A nanobody against a bacterial DRBM domain

A tryptophan sits in a loop of our target, between a proline and a valine, giving a binder a greasy landmark among polar neighbors. The target is a DRBM domain-containing protein from an Acidobacteriota bacterium, possibly just one domain of it. Every structure and every verdict on binding here comes from computation, not experiment.

Target sequence: MKMSKVFADFKRINTQCELRRTLEFMIGKTTYRVEVLYCYSNPKSPWSAQAYSESHNAWKCVSNFPWVGERNEEAAIRAALSFLEDLGARRLHRLVA

Starting nanobody, 125 residues: QVQLQESGGGLVQPGGSLRLSCAASGLKLKHYPVGWFRQAPGKEREFVAMIRASDGSTDYADSVKGRFTISRDNGKNTVYLQMDSLKPEDTAVYYCAAGNSFFYDYRDEGAYGSWGQGTQVTVSS

Structure prediction before any mutation:
Amino acid sequence: MKMSKVFADFKRINTQCELRRTLEFMIGKTTYRVEVLYCYSNPKSPWSAQAYSESHNAWKCVSNFPWVGERNEEAAIRAALSFLEDLGARRLHRLVA
Amino acid sequence: QVQLQESGGGLVQPGGSLRLSCAASGLKLKHYPVGWFRQAPGKEREFVAMIRASDGSTDYADSVKGRFTISRDNGKNTVYLQMDSLKPEDTAVYYCAAGNSFFYDYRDEGAYGSWGQGTQVTVSS
Repeated sequence: MKMSKVFADFKRINTQCELRRTLEFMIGKTTYRVEVLYCYSNPKSPWSAQAYSESHNAWKCVSNFPWVGERNEEAAIRAALSFLEDLGARRLHRLVA
Repeated sequence: QVQLQESGGGLVQPGGSLRLSCAASGLKLKHYPVGWFRQAPGKEREFVAMIRASDGSTDYADSVKGRFTISRDNGKNTVYLQMDSLKPEDTAVYYCAAGNSFFYDYRDEGAYGSWGQGTQVTVSS
């Protein structure tokens, strides 16, 4: 069973990632903040990102944002932007329909 | 809800080739690392190959390097495993998986949260 791996994963997040950079930008009318992380637990893919959107003067986690590892910082930033652009495109499609 | 479905398995003679497919619904595979794992009878499931989300870079188990090629078609939301120069030792159930955790190395099955049901590959004369 994989419950012990779940607990180990949680513990490693709390102790093995460093915030390296914060980016802010707009896609459409939404302001996003992307935090770029370096995580020692995944040594071949240590670069990752988390994303937040601004709403009502507060930052909220972007739902279902993929928290995945990449080989370098540029790849992590590009992955984050790719997801956020797809999210923005789906939102526009729903509004038009 | 995420669903992964492998296909393309079968019986093939040594030296032959097969192409496995992993089609996804409920997520876009281009945003996730995707891995192939295999399990022979009586053995632990082992890493075969993976492809990363952003730059599409790959990693392979030493036992399959030069013979297997992982690729992704984002338009079809599908990942492939091209298996050439097949050996009896490649006989196994092959699983695809999509990663949603980076707490483990992507060679570790614990890094993957969504799995297919598997497709059988049998290499036998």

Numbering runs sequentially along each chain, with no antibody scheme. That tryptophan is the target's W67. At the start, the binder's CDR1 lies against a helix bearing D86, CDR2 faces E70 and R71, and CDR3 reaches W67. Each mutant is built on, and compared with, the current best design, called the template.

1. What happens when CDR3 gives up two acids through D105M and D108Q? Predicted affinity falls. The binder's D105 only grazes the target's S41, N42 and K44, and D108 has no lasting contact. The mutant cannot be placed reliably, and such faint contacts do not explain the loss.

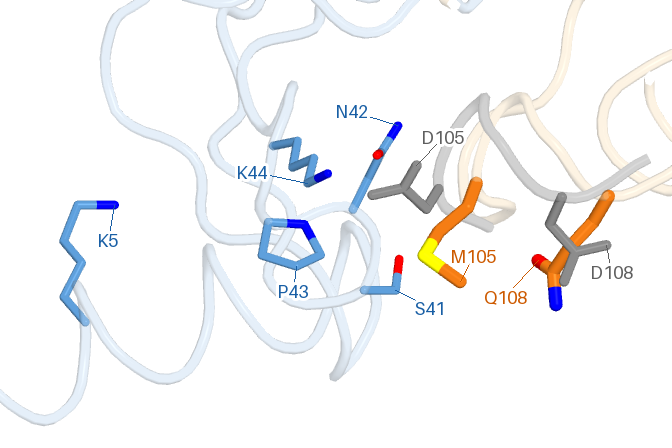
D105M and D108Q near the target's S41, N42 and K44, with old side chains gray, new ones orange and target residues blue. Each close-up shows one of several predicted models, with close polar atoms joined by dashes; some don't hold up in repeat predictions, and the text doesn't count them.

2. How does CDR3 take N100K with F102Y? The pair is predicted to weaken binding greatly. The binder's N100 merely brushes the target's W67, but F102 nestles among C17, C39, S48, W67 and V68. A hydroxyl or a nearby charge may suit this largely nonpolar patch poorly, though the mutant's pose is too uncertain to tell.

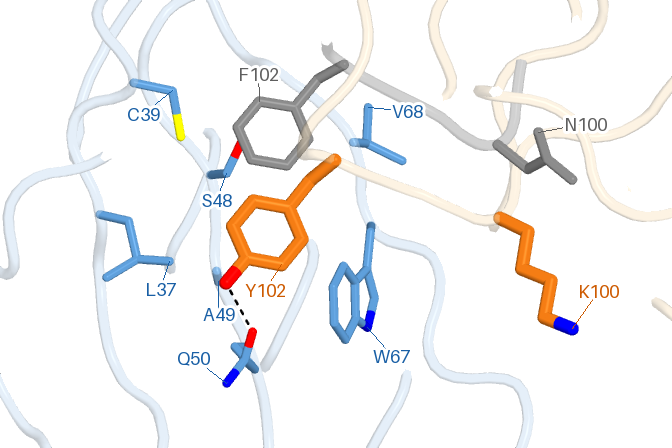
F102Y and N100K with the target's C39, S48, W67 and V68.

3. What about Y32M and P33N in CDR1? They are computed to be strongly unfavorable. In the template, Y32 rests on the target's P66 and P33 on V68. No dependable pose emerges, but trading two rings for flexible side chains plausibly loosens this nonpolar fit.

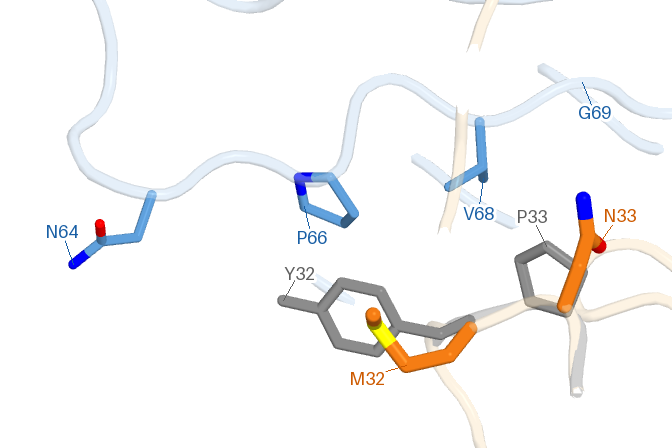
Y32M and P33N, laid onto the template's pose, beside the target's P66 and V68.

4. Suppose we combine R52E in CDR2 with F102L in CDR3? The mutant is inferior by the score, and its placement is doubtful. The binder's R52 hydrogen-bonds to the target's S45 and lies along R71 despite their like charges. Reversing the charge looks sensible, but may sacrifice those contacts, while leucine offers less surface to the W67 patch. Either swap could be responsible.

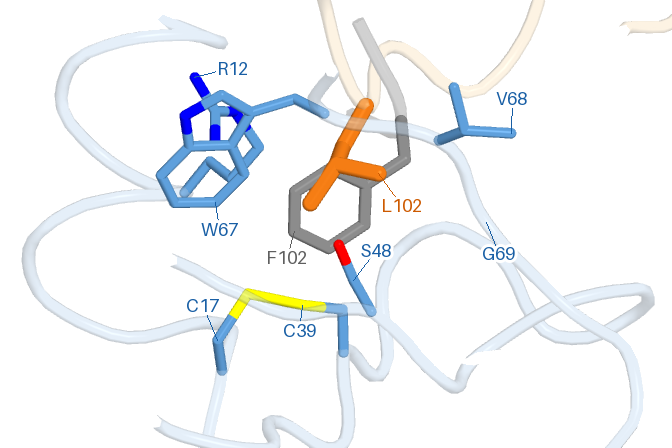
F102L among the target's C17, C39, S48, W67 and V68.

5. And if F102L comes with D59S in CDR2? Predicted affinity falls steeply, again without a trustworthy pose. Serine cannot keep the salt bridge from the binder's D59 to the target's K44. That may add to any cost of leucine, but F102L is never tested alone.

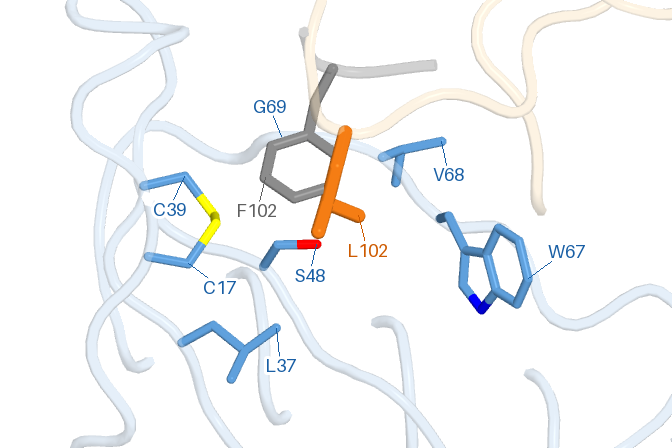
F102L with the target's C17, L37, C39 and W67.

6. Where do D55N in CDR2 and G110R in CDR3 take us? They are expected to reduce affinity sharply. The binder's D55 sits near the target's acidic E70 but forms a salt bridge with R71, and G110 skims K5. The new geometry is unresolved; losing that bridge or bringing arginine toward a lysine could each hurt.

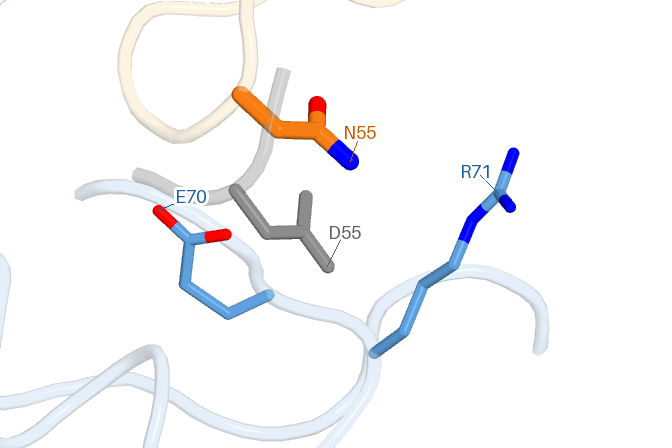
D55N beside the target's E70 and R71.

7. What do two tryptophans, Y32W in CDR1 and D55W in CDR2, bring? This mutant is far inferior by the score. The binder's ring against the target's P66 grows, and the acid facing R71 disappears. Crowding or lost charge pairing is conceivable, but there is no credible pose to check.

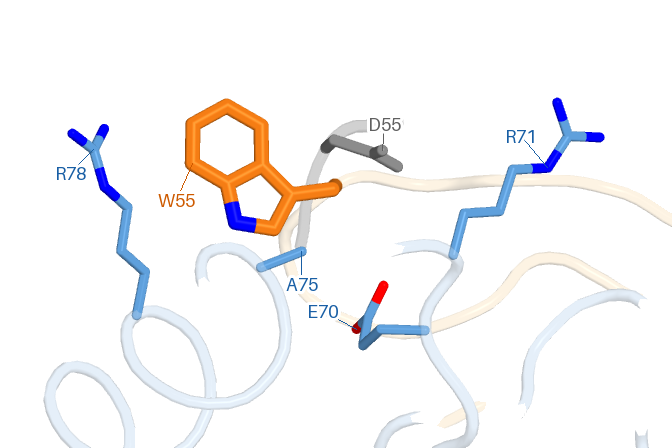
D55W near the target's E70, R71, A75 and R78.

8. How about S54A in CDR2 with S101N in CDR3? Predicted affinity rises, and this mutant becomes the template. The binder's A54 loses serine's hydrogen bond to the backbone of the target's A75, yet keeps its own backbone bond to E70 and its fit against E70, A75 and A79. A methyl group may suit those helical alanines better. N101 still just brushes W67 and no longer D9; neither swap can claim sole credit.

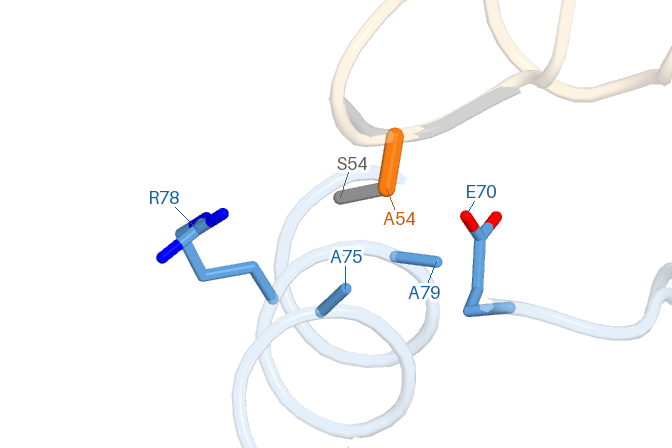
S54A against the target's E70, A75 and A79.

9. What follows from H31T in CDR1 and R52W in CDR2? The swaps are predicted to weaken binding severely. The binder's H31 leans on the target's S82 and F83 and hydrogen-bonds to D86. Threonine may be too short for that, and tryptophan may not reproduce R52's bond to S45. With the pose unsettled, both remain guesses.

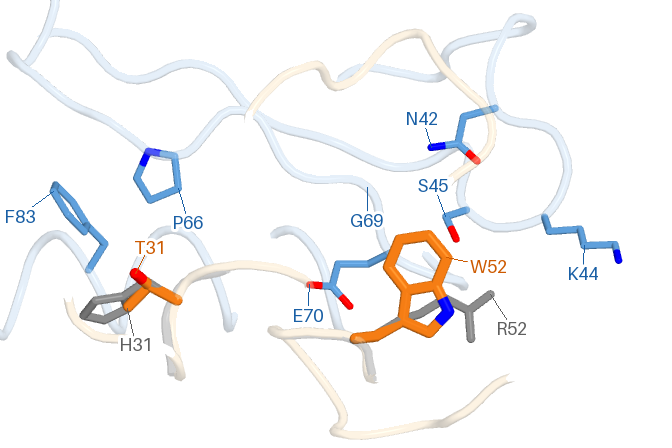
R52W and H31T, overlaid on the template's pose, with the target's S45, E70 and F83.

10. Now D59W in CDR2 and F103H in CDR3: which way do they go? Predicted affinity falls a long way. The binder's F103 touches the target's I13 and bonds through its backbone to S41, while D59 pairs with K44. The mutant finds no convincing placement, but this second large loss involving D59 hints that its salt bridge matters.

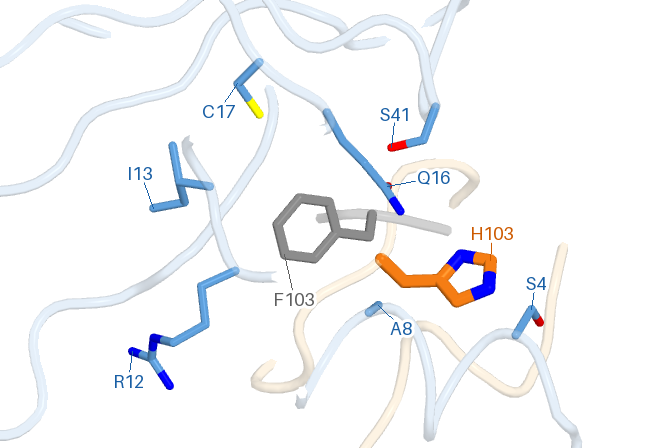
F103H, overlaid on the template's pose, near the target's I13, Q16 and S41.

11. What of the CDR3 neighbors N101I and F102W? They are computed to be unfavorable. The binder's N101 hardly meets the target, whereas F102 fills the W67 patch and now makes a backbone hydrogen bond to N42. An indole may be too bulky there, although the modelled pose is unreliable.

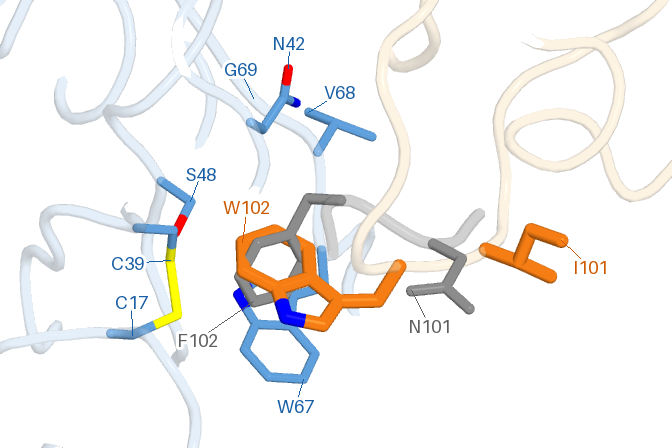
F102W and N101I with the target's C39, N42, W67 and V68.

12. How does CDR2 respond to R52D and D55Y? The pair is expected to reduce affinity heavily. In this template, the binder's D55 lies near the target's E70 without bridging to R71, so removing its charge might seem harmless. But aspartate is much shorter than R52 and may miss S45 and R71. The structure is too ambiguous to divide the blame.

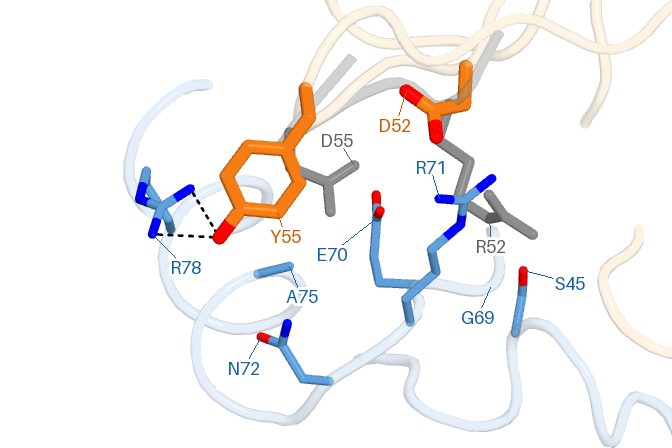
D55Y and R52D near the target's S45, E70 and R71.

13. What if CDR3 receives G99F and F102P? The mutant is far superior by the score and becomes the template. The binder's G99 had no stable contact; F99 spreads over the target's W67, V68 and G69. P102 keeps C39, S48 and W67, releases C17 and V68, and moves its backbone bond from N42 to S41. Elsewhere, H31 gains P66, Y32 bonds to N64's backbone and R52 meets E70, while Y104 loses its bond to N42 and Y106 leaves G69. The aromatic ring seems to have found a better seat, with proline perhaps stiffening the loop, though the swaps are not separated.

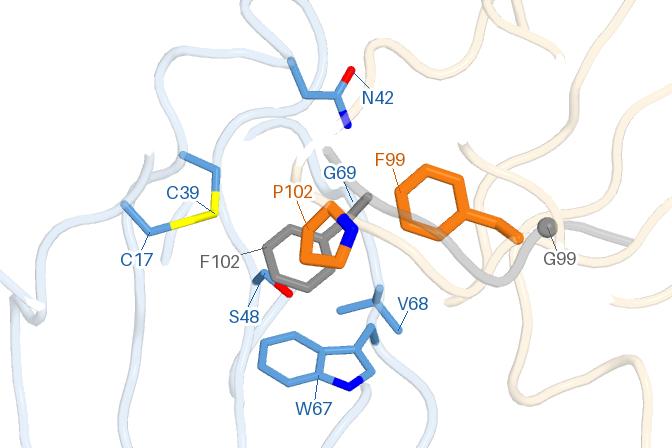
F102P and G99F with the target's C39, S48, W67, V68 and G69.

14. What comes of F99L and D105P, both in CDR3? They are computed to be highly unfavorable. The binder's L99 keeps only the target's V68, losing W67 and G69. Proline has no amide hydrogen, and D105's backbone bond to S41 vanishes. P102 picks up V68 but also loses its S41 bond, and R52 and A53 let go of E70.

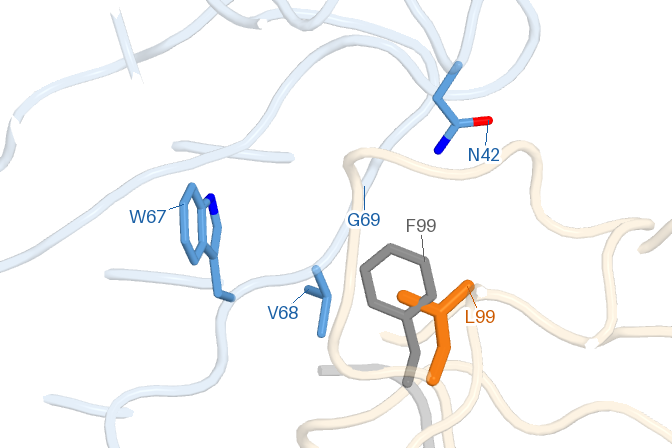
F99L beside the target's W67, V68 and G69.

15. And F99L alongside F103S? Predicted affinity falls markedly. The binder's S103 loses F103's contact with the target's C17, but stays against Q16, hydrogen-bonds to it and keeps the backbone bond to S41. L99 again reaches only V68, and R52 and A53 again lose E70, despite new contacts from S57 and P102. The repeated pattern points to leucine as the likely problem.

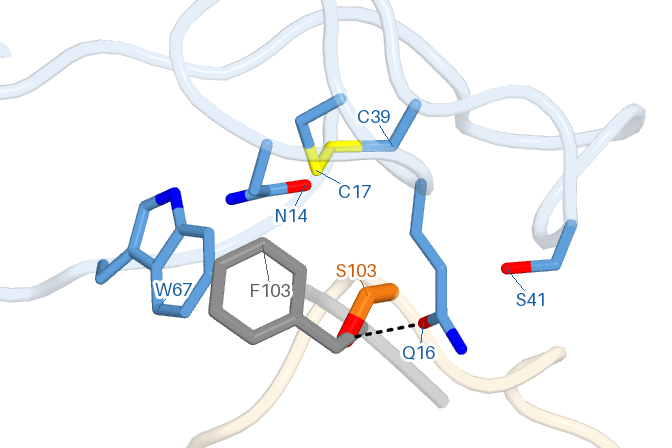
F103S with the target's Q16, C17 and S41.

16. What happens with F103G and Y104V in CDR3? They are expected to enhance affinity, and both are kept. The binder's G103 gives up F103's fit against the target's Q16 and C17 and its bond to S41, leaving only glancing contacts. V104, like Y104, is peripheral. P102's bond to S41 and R107's contact with K44 also go. The contacts do not explain the gain; shedding bulk may let the loop settle.

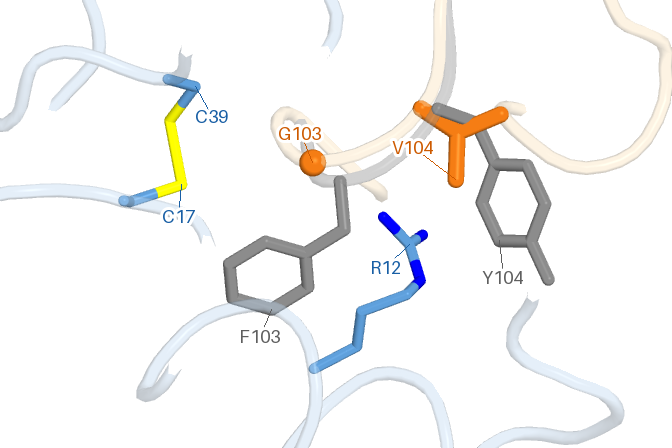
F103G and Y104V near the target's R12, C17 and C39, with the old binder laid onto the new pose.

That mutant is the best overall, carrying S54A, G99F, S101N, F102P, F103G and Y104V. It is far superior to the start by the score, and its interface is predicted with confidence.

Final sequence: QVQLQESGGGLVQPGGSLRLSCAASGLKLKHYPVGWFRQAPGKEREFVAMIRAADGSTDYADSVKGRFTISRDNGKNTVYLQMDSLKPEDTAVYYCAAFNNPGVDYRDEGAYGSWGQGTQVTVSS

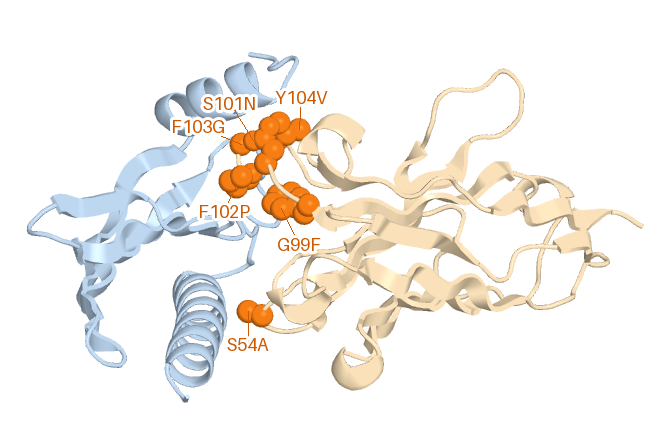
The final complex, target pale blue and binder pale orange, with side chains that differ from the start as orange spheres.

What, then, does this target want? The predictions favor an aromatic ring at binder position 99 over the target's W67, V68 and G69, paired with a compact proline at 102 against I13, C39, S48 and W67. They favor small residues at 103 and 104, with backbone bonds from D105 to S41 and Y106 to N42. In CDR2, they favor alanine at 54 against the target's helix, a long arginine at 52 reaching S45, and acids at 55 and 59 for R71 and K44. In CDR1, the binder's H31 and K28 engage D86, while Y32 and P33 cover P66 and V68. The predictions discourage leucine at 99, proline at 105, stripping the CDR2 acids, and putting acid or tryptophan at 52. Because every swap comes with a partner, each single-position preference remains an inference.